The target is Protein RTF1 homolog (VIP5) from Arabidopsis thaliana.

Target sequence: VPTFEDVKEVTIRRSKLAKWLMEPFFEELIVGCFVRVGIGRSKSGPIYRLCWVKNVDATDPDKTYKLENKTTHKYLNVVWGNETSAARWQMAMISDGHPLEEEYRQWIREVERTNGRMPTKQDISEKKEAIQRTNS

Starting antibody Fv, numbered sequentially along each chain: VH: QVQLVQSGAEVKKPGSSVKVSCKASGGTFSAYAIHWVRQAPGQGLEWMGIIVPFFDTAIYNQRFKGRVTITADESTSTAYMELSSLRSEDTAVYYCARGGEQMDNYYYMDVWGQGTLVTVSS VL: DIVMTQTPLSLSVTPGQPASISCRSSQSLLYEWGKTSLHWYLQKPGQSPQLLIYEVSNRASGVPDRFSGSGSGTDFTLKISRVEAEDVGVYYCMQSINLPYTFGQGTKLEIK

The two are predicted to dock like this:
Amino acid sequence: VPTFEDVKEVTIRRSKLAKWLMEPFFEELIVGCFVRVGIGRSKSGPIYRLCWVKNVDATDPDKTYKLENKTTHKYLNVVWGNETSAARWQMAMISDGHPLEEEYRQWIREVERTNGRMPTKQDISEKKEAIQRTNS
Amino acid sequence: QVQLVQSGAEVKKPGSSVKVSCKASGGTFSAYAIHWVRQAPGQGLEWMGIIVPFFDTAIYNQRFKGRVTITADESTSTAYMELSSLRSEDTAVYYCARGGEQMDNYYYMDVWGQGTLVTVSS
Amino acid sequence: DIVMTQTPLSLSVTPGQPASISCRSSQSLLYEWGKTSLHWYLQKPGQSPQLLIYEVSNRASGVPDRFSGSGSGTDFTLKISRVEAEDVGVYYCMQSINLPYTFGQGTKLEIK
């Protein structure tokens, strides 16, 4: 089971999604990473759920939106719990902050509740290295 | 084509509870958030809470302080709002409303139910 | 809670004339990366509310182009370039930057 630190290191922020949006490696890089999906904002700040990226959906070119200073029709299909429960999200809904340990525990509980699949530590190590190479 | 059909009008006594249903048709139920908004006679709109079925998460207006419970049943594509410890000032039309697809931002309500009048009187 | 204040609370307009409704929030509605969570709804007599404008200036599907929204920060305006009989009803602004989401008091539009 990956640790909070493992997941944190492969969680992609909105600014990075925007930076990499037009790169040929974009989908290959971010599939299998994590993102924090916004679901509202309370008195104590934004509320996020930590989700696993399944794929990039760009099949509807008419559904455009603004991501930072760019316009795109790329969406993330993300998994919450069991991978049969994927849902499509704008990258504009993704946090530009780091995950919280409570968000990680919520993700773990949902995966366990639904008998969902987790990345292996090897999967995460490979993603971490790919992210580091791209940042250099 | 998305439609939200709510349960019928109810008359309740103070201190009791009411549970209003909101059945969604069209689209994928789990892809949307469902809001609950009420309107007292001759008054404005008051947001009560939201459920995000994908995350099985409900968030409430603290003004109702534990009196409201919002749930969803994905198998029947139905959301529910239960308001307990009813008072006369809870007399209102209760609306469910759907946010846009999660891809479009669920922070606003693009489809509204027909409303359910709940009258609280002795 | 964010207080949303609409002015005027009521207006009476001759058909074909413009109308303008102001909405002011007690806090900025600018979300952290530039999106502004201010929306407008119309409730026609005897009907449920319907979405008119989302995110300040985007018209919802089927909304005529005589409706426009503008503003930033805490000050927002809904304009109707030429009022028609079907525009009668109560207009509400709503913020969705912070929970709980809150509406303005409503502006009742009538035809003279």

All structures and binding effects here are computed predictions, so experiments might show something different.

In the first trial, light-chain p.Ser37Tyr replaces a CDR-L1 serine that has no steady contact with the target. In your opinion, does it push affinity up or down?

Prediction: Neither direction, it seems. The tyrosine only grazes target Met93. Heavy-chain Met103 and Asp104 gain contacts around target Trp89 and Gln90, but heavy-chain Glu101 loses its salt bridge to target Arg88, and light-chain Trp33 leaves target Arg14. These shifts may cancel out. The starting design remains the template, the best design so far and the one on which the next trial builds.

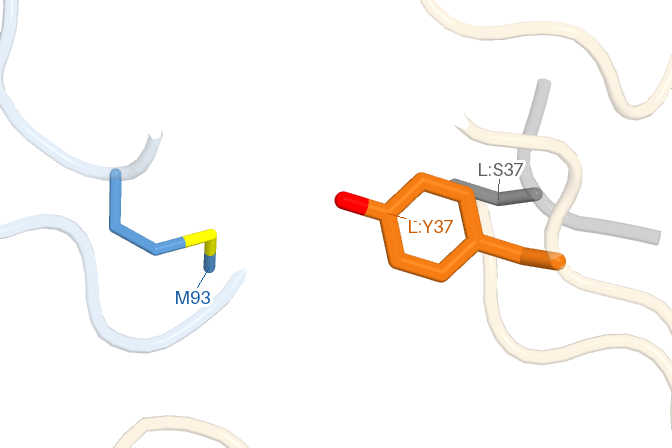
Light-chain p.Ser37Tyr beside target Met93, with the old side chain in gray, the new one in orange and the target in blue. These views use one predicted model apiece and draw its polar contacts as dashes; the text counts only contacts that most of the models share.

Light-chain Asn98, in CDR-L3, just brushes target Arg41. Would p.Asn98Tyr count as an affinity-maturing replacement?

Prediction: No, it is expected to erode affinity severely, and the template stays. The variant cannot be placed reliably on the target, so its contacts offer no explanation. A bulky ring may simply fit poorly beside Arg41.

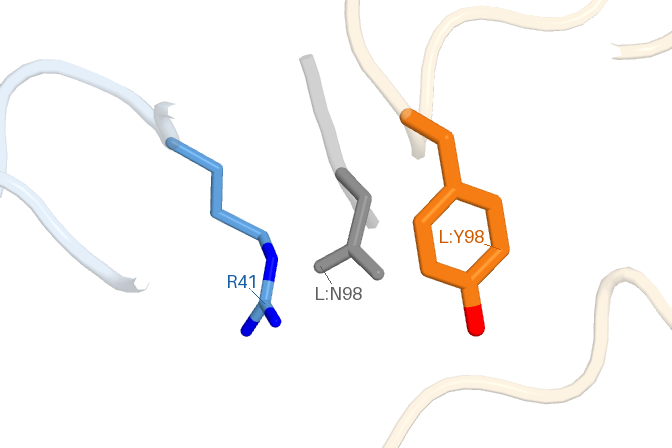
Light-chain p.Asn98Tyr with target Arg41.

Light-chain p.Ser37Phe returns to the CDR-L1 serine that lacks a steady partner. Might this variant bind more poorly?

Prediction: No; it is predicted to bind far better, and it becomes the template. Phe37 rests against target Met93, a favorable pairing of an aromatic ring with a nonpolar, sulfur-bearing side chain. The heavy-chain contacts shift just as they do with tyrosine, but light-chain Trp33 keeps target Arg14. Since the two rings differ only by a hydroxyl, that polar group probably keeps tyrosine from settling in as well.

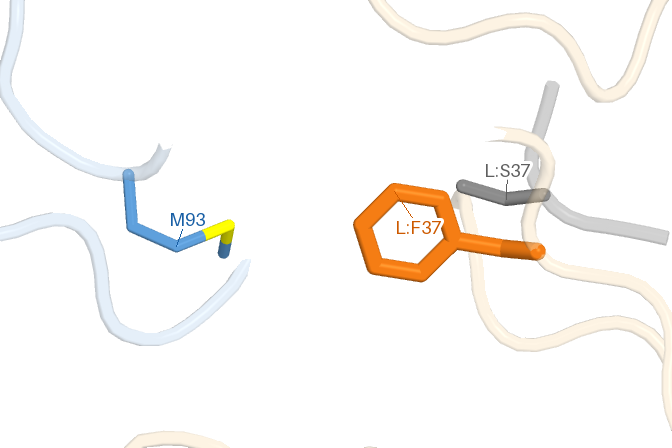
Light-chain p.Ser37Phe with target Met93.

Heavy-chain Phe54, in CDR-H2, lies against target Val78, Trp80, Ala86 and Ala87. Heavy-chain Tyr106, in CDR-H3, touches target Ile39, Trp89 and Met93 and hydrogen-bonds to the backbone of Gly38 and Gly40. True or false: p.Phe54Val/p.Tyr106Met strengthens binding?

Prediction: False; modelled binding gets weaker, and neither replacement is kept. Val54 reaches only target Ser85 and Ala87, while Met106 holds target Ile39 and Trp89 but loses Met93 and the hydrogen bonds. Giving up broad aromatic surfaces likely outweighs the new polar contacts elsewhere, though the cost cannot be assigned to either replacement alone.

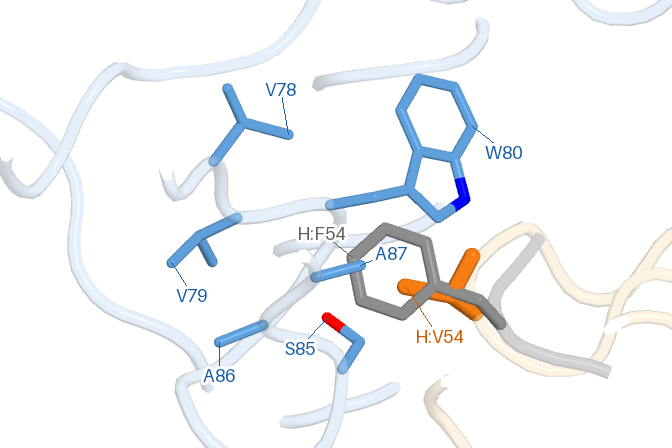
Heavy-chain p.Phe54Val with target Val78, Trp80, Ser85, Ala86 and Ala87.

Heavy-chain Asp104, in CDR-H3, sits against target Trp89 and Gln90 and hydrogen-bonds to the Gln90 backbone. Which bin does p.Asp104Tyr belong in: stronger binder, weaker binder or no change?

Prediction: Weaker binder, by a large computed margin, so the template is unchanged. No dependable binding arrangement emerges. One possibility is that the ring cannot be accommodated where the loop approaches the target backbone so closely.

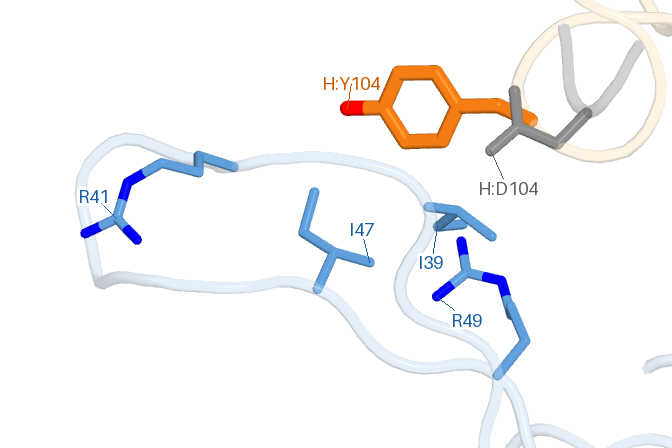
Heavy-chain p.Asp104Tyr, with the old binder overlaid on the new pose, near target Ile39, Arg41, Ile47 and Arg49.

Heavy-chain Phe54 covers the patch around target Trp80, and heavy-chain Met103, in CDR-H3, touches target Ala87 and Trp89. Is binding lost with p.Phe54Tyr/p.Met103Leu?

Prediction: Yes, predicted binding declines steeply, and the pair is set aside. The complex is too uncertain to read contacts from. A hydroxyl could be unwelcome on the nonpolar patch beneath Phe54, but this trial does not separate the two replacements.

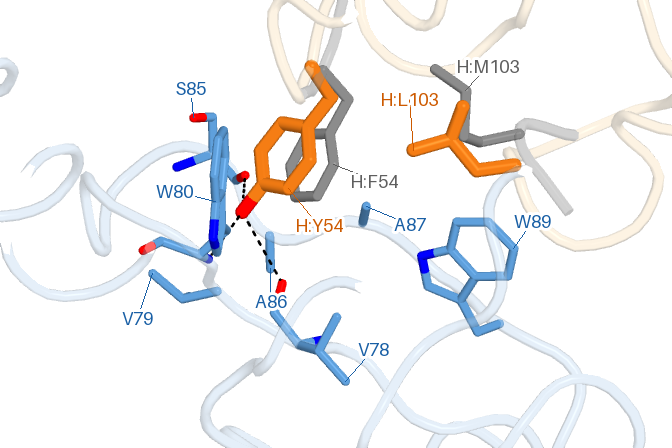
Heavy-chain p.Phe54Tyr/p.Met103Leu with target Val78, Trp80, Ala86, Ala87 and Trp89.

Heavy-chain p.Met103Leu/light-chain p.Asn98Asp changes both the methionine on target Ala87 and Trp89 and the asparagine that brushes target Arg41. Would you say affinity goes up or down?

Prediction: Up, in the model, and both replacements enter the template. Leu103 keeps the Trp89 contact, Asp98 forms a salt bridge with Arg41, and light-chain Ile97 now leans on that arginine too. Charge pairing is a plausible source of the gain, although neither replacement is tested alone. Leucine's acceptability here also casts suspicion on Tyr54 in the previous trial.

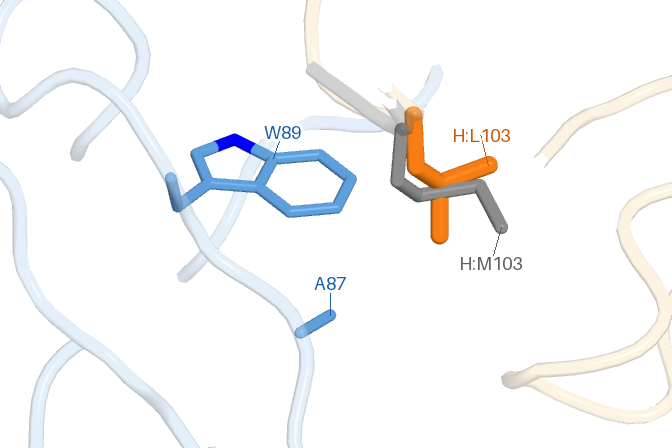
Heavy-chain p.Met103Leu with target Ala87 and Trp89.

Heavy-chain Thr57, in CDR-H2, touches target Ile39 and hydrogen-bonds to target Arg49. Would p.Thr57Lys be considered affinity-maturing?

Prediction: No, it greatly erodes predicted affinity and is not carried forward. With no trustworthy structure, the reason is an inference: lysine cannot accept a hydrogen bond from Arg49 and would bring a positive charge close to it.

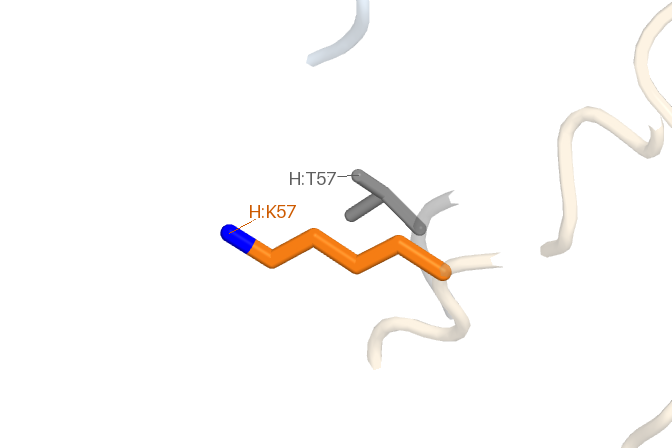
Heavy-chain p.Thr57Lys, with the old binder overlaid on the new pose and no target residue near enough to draw.

In the current template, heavy-chain Asp104 still contacts target Trp89 and Gln90, now with Leu103 as its neighbor in the loop. Might p.Asp104Tyr be expected to bind more poorly in this setting?

Prediction: Yes, far poorer binding is expected, and the template stands. Once again the antibody finds no convincing placement. The same result in two backgrounds suggests that the difficulty lies with tyrosine at this position.

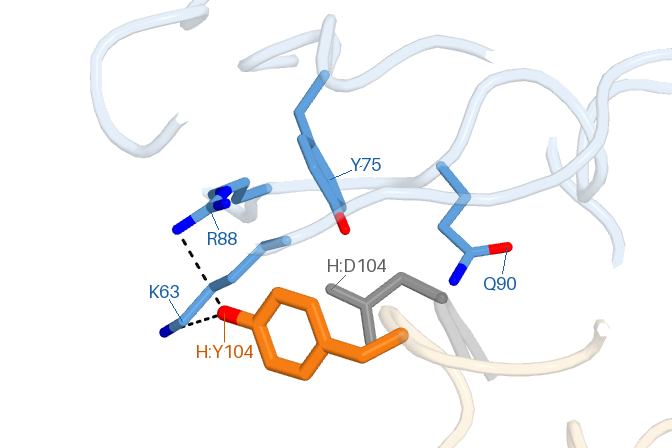
Heavy-chain p.Asp104Tyr, with the old binder overlaid on the new pose, near target Lys63, Tyr75, Arg88 and Gln90.

Heavy-chain Val52, in CDR-H2, makes no lasting contact with the target. True or false: p.Val52Arg strengthens binding?

Prediction: False; computed binding gets much weaker, so the template keeps valine. The modelled complex is unreliable, but arginine would plausibly carry a charge into the nonpolar surroundings of target Ile39 and Trp89, where shedding its water is costly.

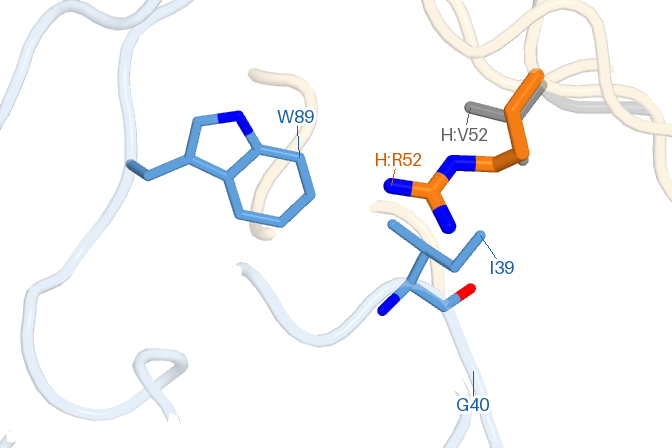
Heavy-chain p.Val52Arg with target Ile39, Gly40 and Trp89.

Heavy-chain p.Val52Phe puts an aromatic ring in place of the same unengaged valine. How would you sort it: stronger binder, weaker binder or no change?

Prediction: Stronger binder, as modelled, and it becomes the template. Phe52 reaches target Ile39, as does heavy-chain Ile59. Heavy-chain Phe54 and Tyr106 also pick up target Ser85 and Gly38, respectively. The ring probably fills a nonpolar space that valine is too short to span and arginine too polar to suit.

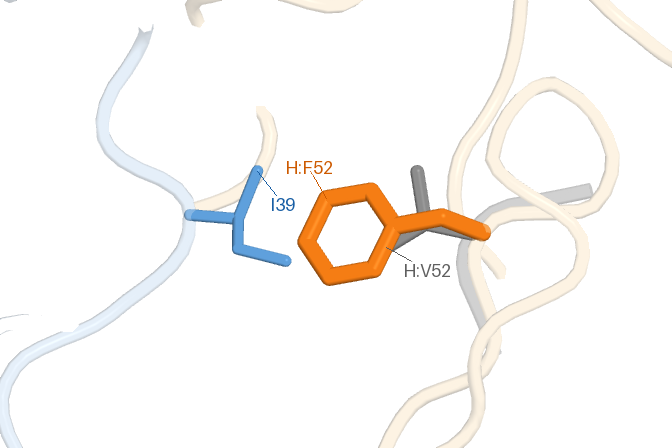
Heavy-chain p.Val52Phe with target Ile39.

Light-chain Lys35, in CDR-L1, hydrogen-bonds to target Gln90 and lies along target Met93. Is binding lost with p.Lys35His?

Prediction: No, it is predicted to be preserved, though with no clear gain the template stays. His35 hydrogen-bonds to the backbone of target Lys66 and touches target Ala92. Heavy-chain Glu101 gains a salt bridge to target Lys63, while heavy-chain Asp104 and Asn105 lose hydrogen bonds to Gln90. The exchange appears roughly even.

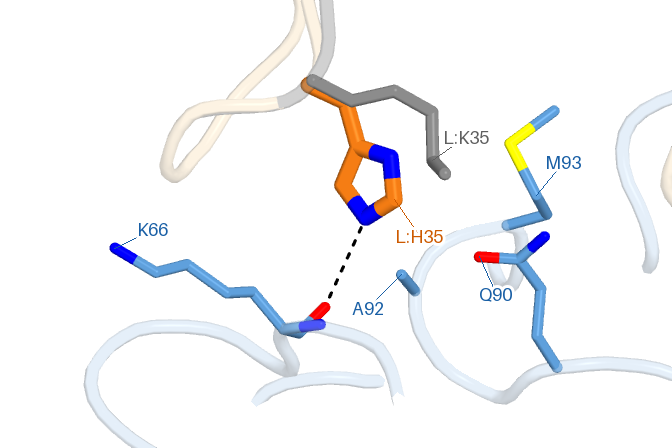
Light-chain p.Lys35His with target Lys66, Gln90, Ala92 and Met93.

Heavy-chain Asp104 rests on target Trp89 and Gln90, hydrogen-bonding in this template to both the backbone and the side chain of Gln90. In your view, does p.Asp104Gln move affinity up or down?

Prediction: Neither way, by computation, and aspartate is retained. Gln104 keeps the packing and the backbone bond and adds target Tyr75, but drops the side-chain bond. Elsewhere, heavy-chain Asp56 gains a salt bridge to target Arg113 as heavy-chain Gln102 loses contacts with target Arg88. A negative charge therefore seems dispensable at position 104, where fit and the backbone bond may matter more.

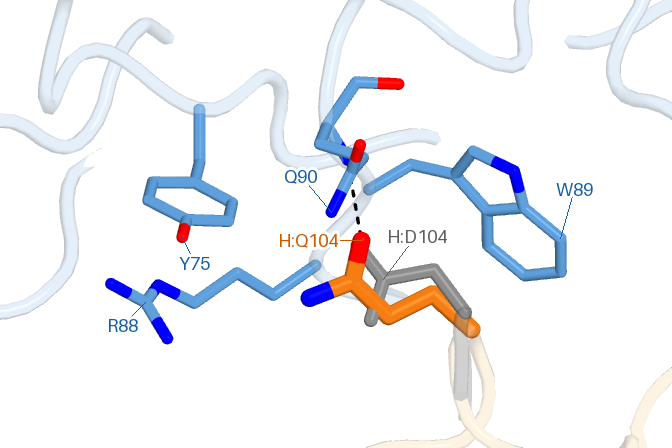
Heavy-chain p.Asp104Gln with target Tyr75, Arg88, Trp89 and Gln90.

In CDR-L1, light-chain Trp33 lies against target Arg14 and Glu68, while light-chain Lys35 engages target Gln90 and Met93. Would p.Trp33Tyr/p.Lys35Gln mature affinity?

Prediction: No, predicted affinity stays about flat, and the template is kept. Tyr33 holds both partners and adds a hydrogen bond to Glu68. Gln35 still bonds to Gln90 but leaves Met93, and heavy-chain Asp104 and Asn105 lose contacts with Gln90. The new side chains probably do enough of the old ones' work to break even.

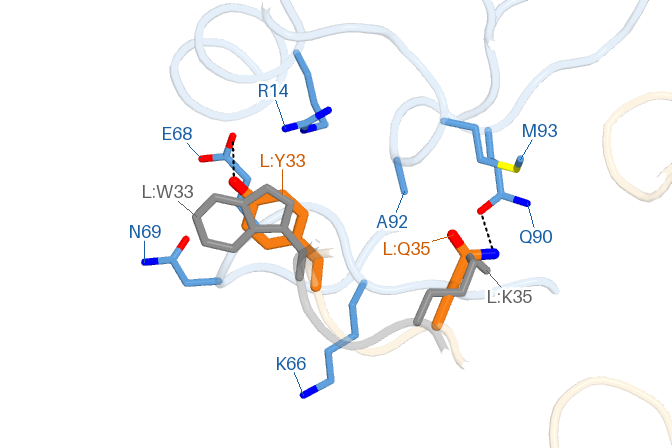
Light-chain p.Trp33Tyr/p.Lys35Gln with target Arg14, Glu68, Gln90 and Met93.

The best design overall carries heavy-chain p.Val52Phe/p.Met103Leu and light-chain p.Ser37Phe/p.Asn98Asp. It is predicted to bind far better than the start, and its interface is modelled with confidence.

Final sequence: VH: QVQLVQSGAEVKKPGSSVKVSCKASGGTFSAYAIHWVRQAPGQGLEWMGIIFPFFDTAIYNQRFKGRVTITADESTSTAYMELSSLRSEDTAVYYCARGGEQLDNYYYMDVWGQGTLVTVSS VL: DIVMTQTPLSLSVTPGQPASISCRSSQSLLYEWGKTFLHWYLQKPGQSPQLLIYEVSNRASGVPDRFSGSGSGTDFTLKISRVEAEDVGVYYCMQSIDLPYTFGQGTKLEIK

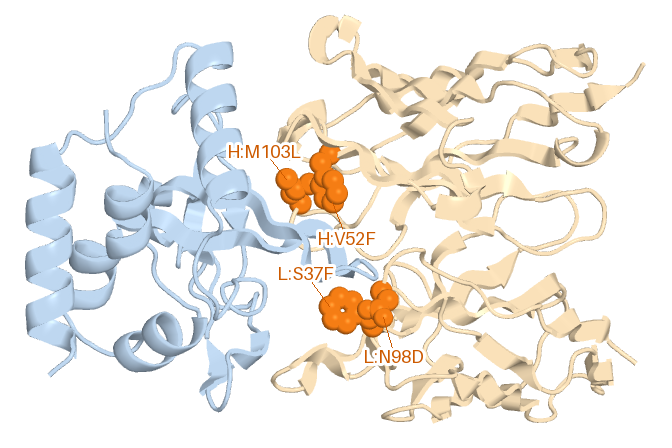
The whole final complex, with the target in pale blue, the binder in pale orange and the side chains that differ from the start as orange spheres.

What does this target want from a binder?

The predictions favor aromatic side chains over its nonpolar surface. Heavy-chain Phe52, Phe54, Phe55 and Tyr106 together cover target Ile39, Trp80 and Trp89, helped by heavy-chain Leu103, while light-chain Phe37 meets target Met93. Around this core they favor matched polar partners: light-chain Asp98 for target Arg41, heavy-chain Thr57 for target Arg49, and aspartate or glutamine at heavy-chain 104 for the backbone of target Gln90. Light-chain positions 33 and 35 tolerate the alternatives tried, without clear benefit.

The predictions disfavor positive charges at heavy-chain 52 and 57, tyrosine at heavy-chain 104 or light-chain 98, and removing the rings at heavy-chain 54 and 106 together. They also prefer phenylalanine to tyrosine at light-chain 37, and possibly at heavy-chain 54, so even a single hydroxyl deserves care on this surface.